# Nanobody variants against a CspA family cold shock protein

The target is a CspA family cold shock protein from Streptosporangiales.

Target sequence: MSGEPVQGTVASWDDEAGWGVLVSPDVPGEVWAHFSAVRAEPGAFASLDPGESVLFTWEEAEQDGYAYRALDVRSAGRG

Starting nanobody, numbered sequentially along the chain: QVQLQESGGGLVQAGGSLRLSCAASGSSLIFQGMGWYRQAPGKQRELVAVIKYRSIEYADSVKGRFTISRDNAKNTVYLQMDSLRPEDTAVYYCNAIGYRKSDEEYWGQGTQVTVSS

Modelled complex:
Amino acid sequence: MSGEPVQGTVASWDDEAGWGVLVSPDVPGEVWAHFSAVRAEPGAFASLDPGESVLFTWEEAEQDGYAYRALDVRSAGRG
Amino acid sequence: QVQLQESGGGLVQAGGSLRLSCAASGSSLIFQGMGWYRQAPGKQRELVAVIKYRSIEYADSVKGRFTISRDNAKNTVYLQMDSLRPEDTAVYYCNAIGYRKSDEEYWGQGTQVTVSS
């Protein structure tokens, strides 16, 4: 189970395949993020935008050459 | 080692329904897509349905009768088969496709579906 959410930024998002990369000074490497981990309204399409600020939890997991994977990702636009 | 395990196959009369399930085990790997293929005796394995991030694709022969879906655990896929016909008789195989450039594919052992007239 992950700890407290960390703040980060979306470095990239593959809109065809539904995954991307998050970065955060609180994580020792790049974080692989799947669309299923992204919070979206029911019926809304889960996606992220490069440069977007996010809050996320993460785990150590090997996924497609990444050592870290996001568990829950949401916009950091909330106060 | 990723292992895919199908379930839900069996014998059913024409016009009936079956629901197939496929679960991945042995790894927490998240896949790009999952789907179903089938192979009748003496025929080549053919696509039935595949589900990915932005698309669902069906073989023409099953459109309107079969529905593919997945649940919250990205490693589980279902195939609802309605209005079954004798020509749907086959071994049904679960398939999973990874994200990596190599497009690694994973296959289940298959489950028999037999539709009697």

All structures and binding effects here are computed predictions; none of these nanobodies has been made or tested.

## 1. I30G/Y53R

The starting nanobody serves as the template. Its I30, in CDR1, lies against target W32, H34 and R69, with a backbone hydrogen bond to Q63. Its Y53, in CDR2, contacts target D15, A17, G18, F35 and F45 and hydrogen-bonds to the A46 backbone.

I30G/Y53R scores far below the template, and no reliable binding pose emerges. Glycine removes a hydrophobic side chain and arginine trades a ring for a flexible charge, so either could be responsible.

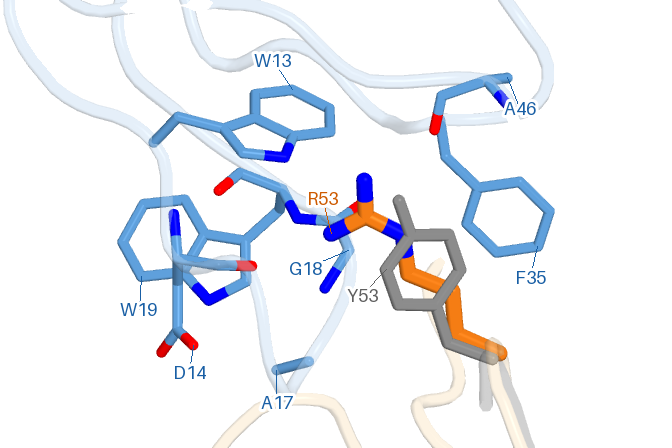
Y53R overlaid on the template's pose, with the old side chain gray, the new one orange and target residues, including W13, F35 and A46, blue. The close-ups each come from a single predicted structure, whose polar contacts are dashed; some don't hold up in repeat predictions, and the text doesn't count them.

## 2. Y53K/Y99A

Binder Y53, beside target F35, becomes lysine, and binder Y99 becomes alanine. Y99, in CDR3, rests against target A17, W19, W32 and H34, hydrogen-bonding to H34 and the A17 backbone.

The predicted effect is strongly negative, and the complex is uncertain. Removing both rings probably costs packing and hydrogen bonds, though their shares cannot be separated.

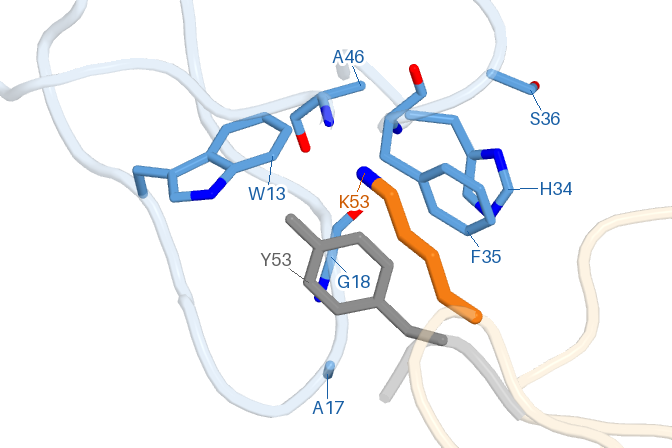
Y53K overlaid on the template's pose, near target W13, G18 and F35.

## 3. F31I/R54M

Binder F31, in CDR1, only grazes target H34. Binder R54, in CDR2, forms a salt bridge with target D15, hydrogen-bonds to its backbone and leans on F45.

This variant scores far below the template and cannot be placed reliably. Methionine has length but no charge, making the lost pairing with target D15 a plausible cause, although F31I may contribute.

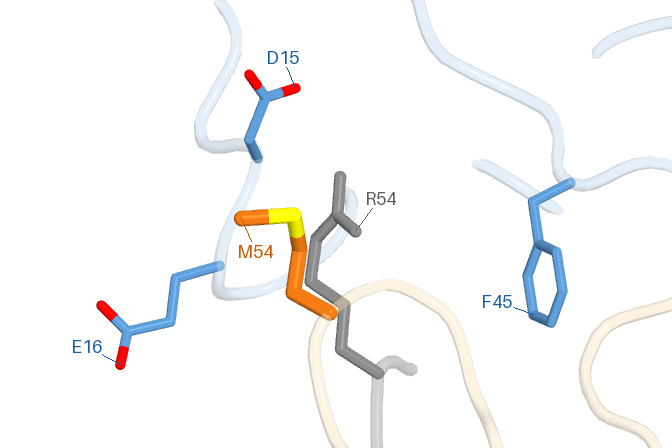
R54M with target D15, E16 and F45.

## 4. S28D/Y99H

Binder S28, in CDR1, hydrogen-bonds to target R69 through both side chain and backbone. It becomes aspartate, while binder Y99, against target A17, W19, W32 and H34, becomes histidine.

The pair scores about level with the template and is not adopted. D28 makes a salt bridge with target R69. H99 keeps the contacts with target W32 and H34 but loses A17 and W19. Binder I30 loses its bond to target Q63, and binder Y53 trades target F45 and A46 for E16 contact and hydrogen bonds to W13 and D15. Gains and losses may cancel.

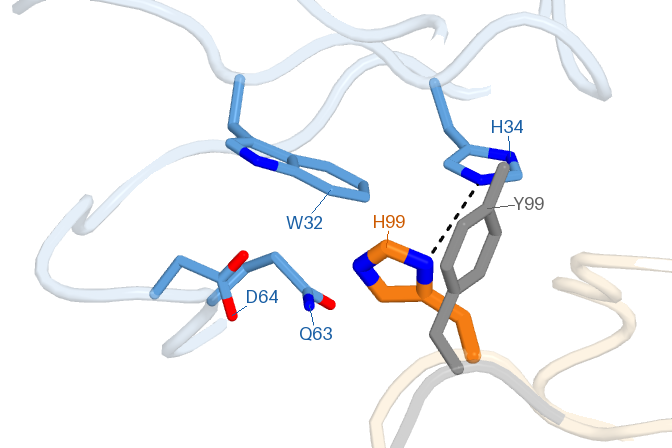
Y99H near target W32, H34, Q63 and D64, with the template overlaid on the variant's pose.

## 5. R100G

Binder R100, in CDR3, lies against target D64 and hydrogen-bonds to it through the backbone. Glycine removes the side chain.

The predicted effect is neutral, so the template stays. G100 has no lasting target contact, but binder F31 gains a backbone hydrogen bond to target H34. Either that compensates or the arginine contributes little here.

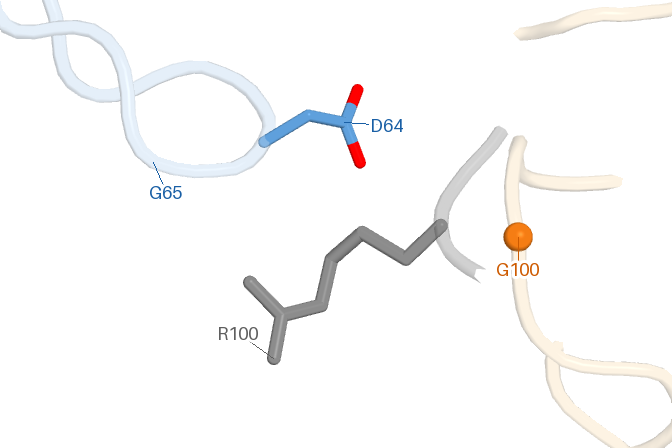
R100G with target D64 and G65.

## 6. Y99S

Serine alone replaces binder Y99, keeping a hydroxyl but removing the ring that meets target A17, W19, W32 and H34.

The variant scores below the template, with no dependable pose. This template seems to need a sizeable ring against that aromatic patch, and serine is probably too short to reproduce the tyrosine's hydrogen bonds.

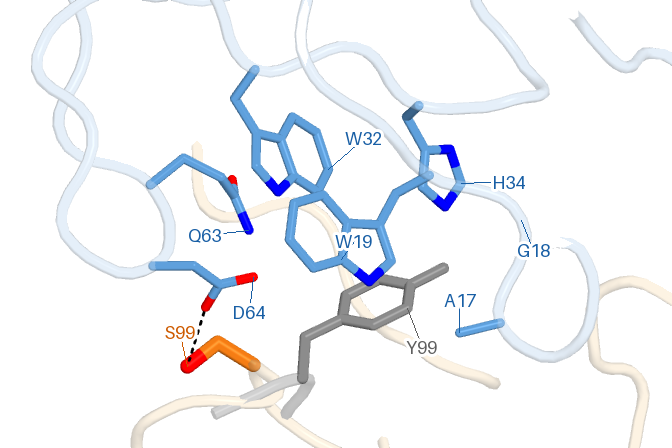
Y99S with target A17, W19, W32 and H34.

## 7. F31Y

This replacement adds a hydroxyl to binder F31, which has only marginal contact with target H34.

Its predicted effect is negative, and the binding geometry is unresolved. So faint a contact does not explain the result. Position 31 might instead influence the shape of CDR1.

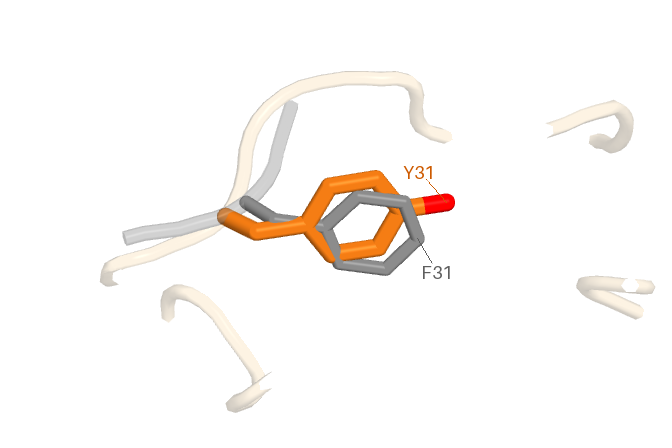
F31Y overlaid on the template's pose, with no target residue close enough to draw.

## 8. Y53L/Y99S

Leucine replaces binder Y53, among target D15, F35 and F45, and serine replaces binder Y99, beside target W32 and H34.

Together they score below the template, without a trustworthy pose. Leucine is hydrophobic but cannot make tyrosine's side-chain hydrogen bond. Since Y99S is already unfavorable alone in this template, the cost of Y53L is unclear.

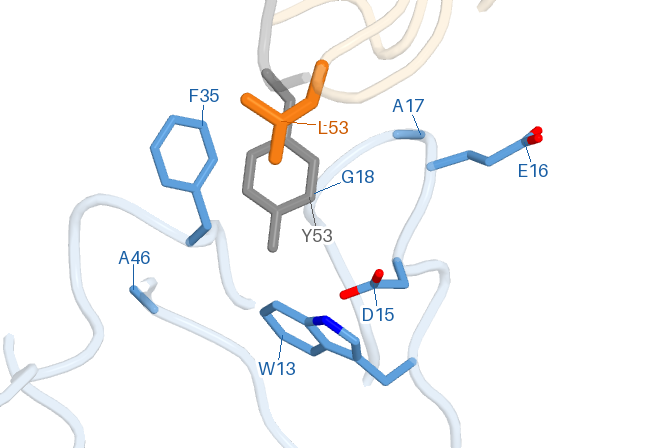
Y53L with target W13, D15, F35 and A46.

## 9. S28R/L29I

Both replacements fall in CDR1, where binder S28 hydrogen-bonds to target R69 and binder L29 just brushes target Q63 and R69.

The predicted effect is negative, and new contacts cannot be assigned. An arginine near target R69 could bring charge repulsion, while the β-branched isoleucine could disturb the loop.

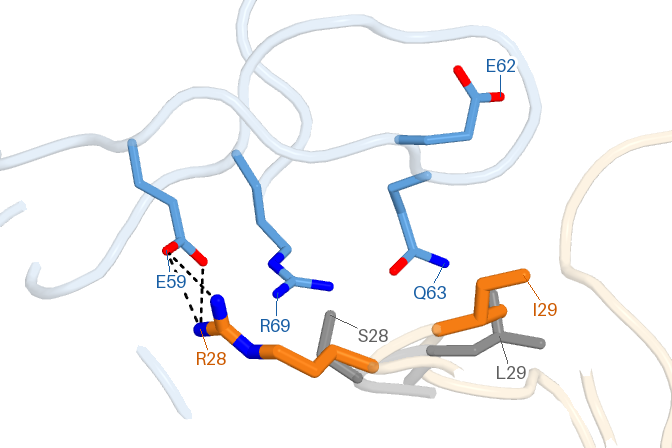
S28R/L29I with target E59, E62, Q63 and R69.

## 10. L29F/Y99L

Binder L29, at the fringe of target Q63 and R69, gains a ring. Binder Y99, which meets target W32 and hydrogen-bonds to H34, loses one.

This combination scores below the template, and its placement is uncertain. Leucine cannot supply the bond to target H34 that tyrosine and histidine both make, which may matter here. The bulkier F29 could also contribute.

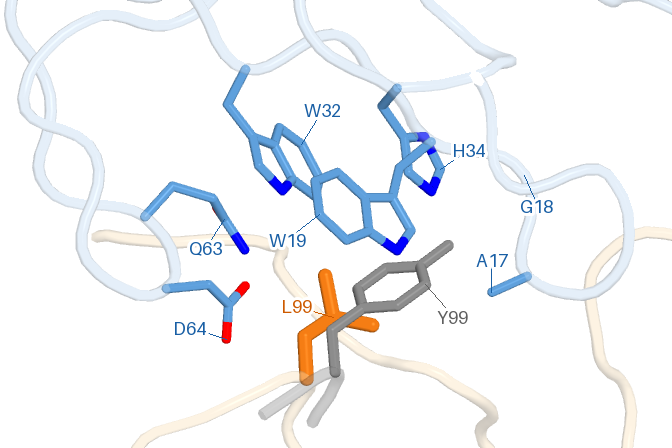
Y99L overlaid on the template's pose, near target W19, W32 and H34.

## 11. I30V/Q32D

Binder I30, against target W32, H34 and R69, shortens to valine. Binder Q32, a CDR1 residue with no persistent target contact, becomes aspartate.

The variant scores above the template and takes its place. D32 hydrogen-bonds to target H34, while V30 keeps target W32 and H34 but gives up R69 and Q63. Binder S28 also lets go of target R69. Binder Y53 leaves target F45, gaining E16 contact and hydrogen bonds to W13 and D15.

A carboxylate is a good partner for a histidine NH, so D32 may drive the gain, but neither replacement is tried alone.

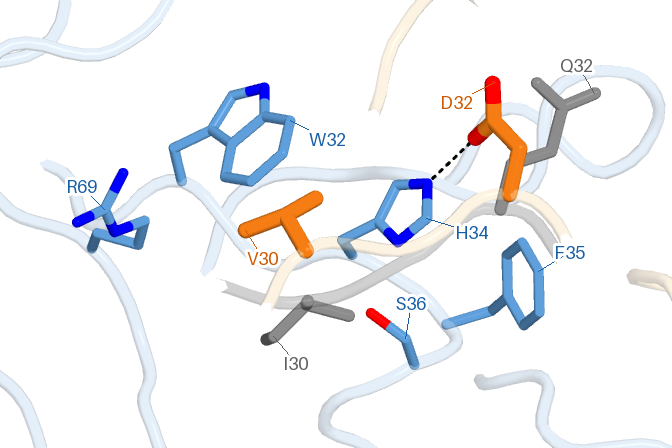
I30V/Q32D near target W32, H34 and R69, with the previous template overlaid on the variant's pose.

## 12. Y53K/Y99W

In the template carrying I30V/Q32D, binder Y53 hydrogen-bonds to target W13 and D15 and contacts D15 through G18, F35 and S47. Binder Y99 lies against target W32, H34 and D64, hydrogen-bonding to D64. They become lysine and tryptophan, respectively.

A large negative effect is predicted, with no settled pose. Lysine probably cannot reproduce the tyrosine's flat surface and hydroxyl, and tryptophan may be too bulky.

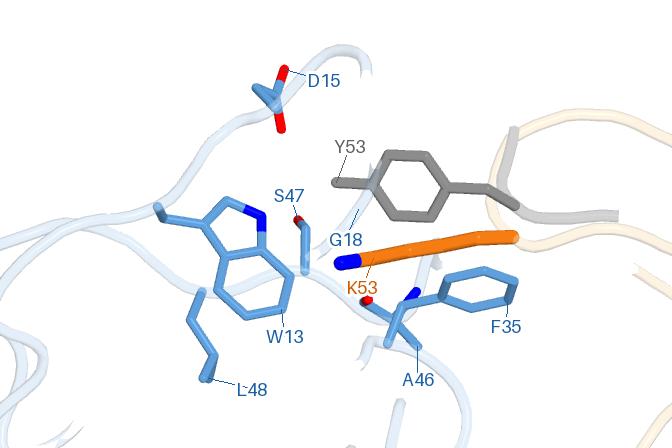
Y53K overlaid on the template's pose, near target W13, D15, F35 and S47.

## 13. D32W/Y53F

Tryptophan replaces binder D32, the partner of target H34. Phenylalanine replaces binder Y53, which hydrogen-bonds to target W13 and D15.

The pair scores far below the template and yields no reliable complex. The ring at 53 survives, so the likely causes are its missing hydroxyl, the lost carboxylate or crowding by the new tryptophan.

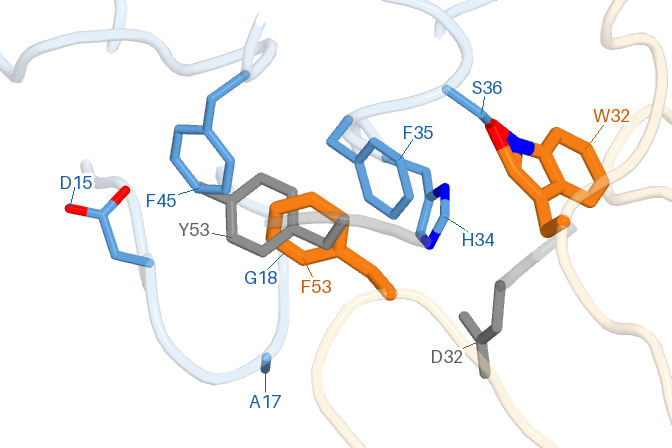
D32W/Y53F with target D15, H34, F35 and F45.

## 14. V30F/Y99S

Binder V30 and Y99 both touch target W32 and H34, and Y99 also bonds to target D64. Position 30 grows to phenylalanine as position 99 shrinks to serine.

The predicted effect is positive, and both replacements join the template. F30 covers target W32 and H34 and reaches R69, while S99 still touches target W32. In the binder framework, R70 gains contact with target F35, and N72 loses hydrogen bonds to the target backbone at F35 and V38. Binder Y53 leaves target S47.

Y99S alone is unfavorable in the starting nanobody, so context matters. The ring at 30 may take over the aromatic packing, with binder D32 already supplying a bond to target H34.

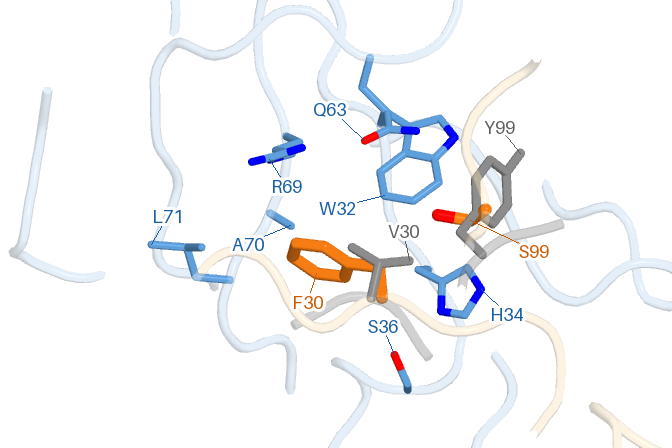
V30F/Y99S with target W32, H34, Q63 and R69.

## 15. D103P

Binder D103, in CDR3, makes no consistent contact with the target. Proline removes its charge and restricts the backbone.

This variant scores above the template and is carried forward. P103 also stays off the target, but binder K101 gains contact with target D64, and binder S28 gains a hydrogen bond to target E59. The benefit is probably indirect, from a stiffer loop or less negative charge facing an acidic target.

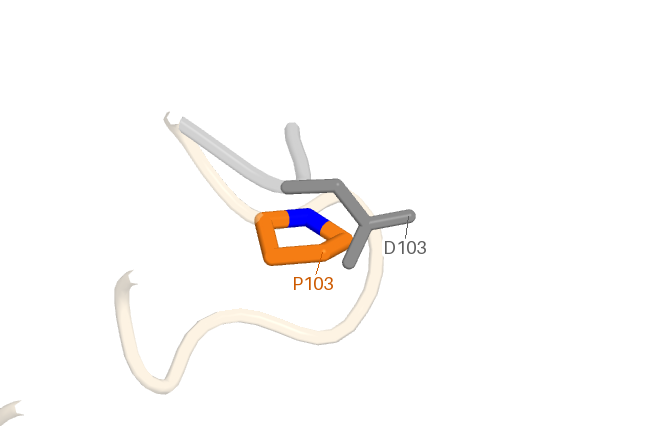
D103P, with no target residue near enough to draw.

## 16. S28D/R54H

Binder S28 now hydrogen-bonds to target E59 and R69. Binder R54 retains its salt bridge to target D15 and its contact with F45.

With aspartate and histidine in their places, the predicted effect is strongly negative and the pose indeterminate. Histidine, shorter and mostly neutral, likely loses the salt bridge. S28D is tolerated alongside Y99H in variant 4, but here it could be repelled by target E59.

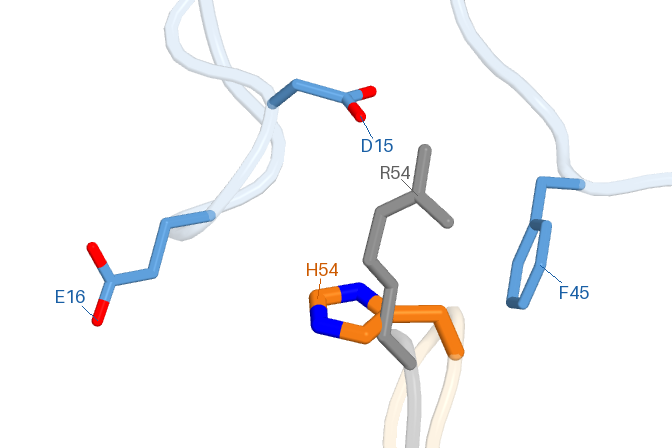
R54H overlaid on the template's pose, near target D15, E16 and F45.

## 17. D32T/Y53F

Binder D32, bonded to target H34, becomes the small, uncharged threonine. Binder Y53, bonded to target W13 and D15, becomes phenylalanine.

The variant scores far below the template, and its contacts cannot be trusted. Threonine adds little bulk, so lost polar interactions explain this result and variant 13 more simply than crowding does. Which position matters more remains open.

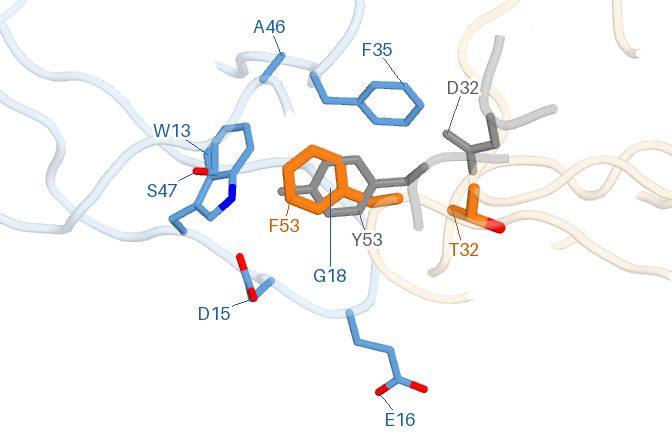
D32T/Y53F with target W13, D15, E16 and F35.

## 18. Y53K

Lysine alone replaces binder Y53, which sits against target D15, E16, G18 and F35 and hydrogen-bonds to W13 and D15.

The predicted effect is large and negative, with no credible pose, so the template stands. This variant isolates position 53. Despite the acidic neighbors, a positive charge apparently cannot stand in for a rigid ring with a hydroxyl.

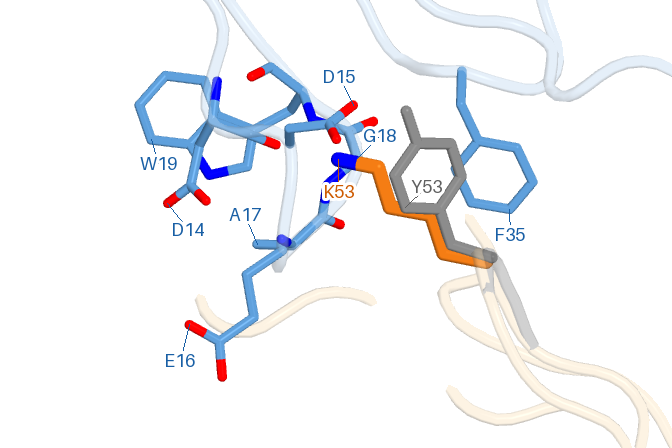
Y53K overlaid on the template's pose, near target D15, E16, G18 and F35.

## What the predictions favor

The best design is variant 15, which carries I30F/Q32D/Y99S/D103P relative to the start. It scores far above the starting nanobody, and its interface is predicted with confidence.

Final sequence: QVQLQESGGGLVQAGGSLRLSCAASGSSLFFDGMGWYRQAPGKQRELVAVIKYRSIEYADSVKGRFTISRDNAKNTVYLQMDSLRPEDTAVYYCNAIGSRKSPEEYWGQGTQVTVSS

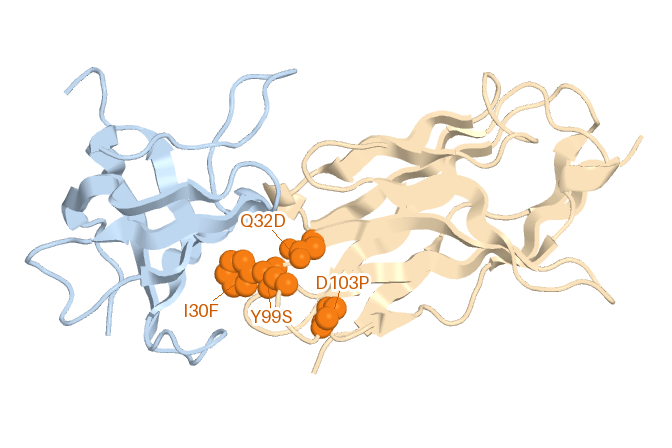
The final complex, with the target pale blue, the binder pale orange and side chains that differ from the start as orange spheres.

In CDR2, the predictions favor tyrosine at 53, packing against target F35 and hydrogen-bonding to W13 and D15, and arginine at 54, paired with target D15. Every variant that alters either scores below its template, although only Y53K is examined alone.

In CDR1, they favor a hydrophobic side chain at 30 over target W32 and H34, with a small acceptor at 32 for target H34. With phenylalanine and aspartate in those places, serine suffices at binder position 99, touching target W32 and bonding to Q63. In the starting context, a hydrogen-bonding ring appears preferable there.

Around this core, binder S28 bonds to target E59 and R69, and framework R70 and N72 rest on target F35 and S36. In CDR3, R100 forms a salt bridge with target E62, though it lies near the like charge of target R69, and binder K101 meets target D64. Proline is favored at binder position 103 without steady target contact.

The predictions argue against lysine at binder position 53 and tyrosine at 31. More tentatively, because the evidence comes from paired replacements, they also disfavor losing the hydroxyl at 53, the charge at 32 or 54, or the side chain at 30.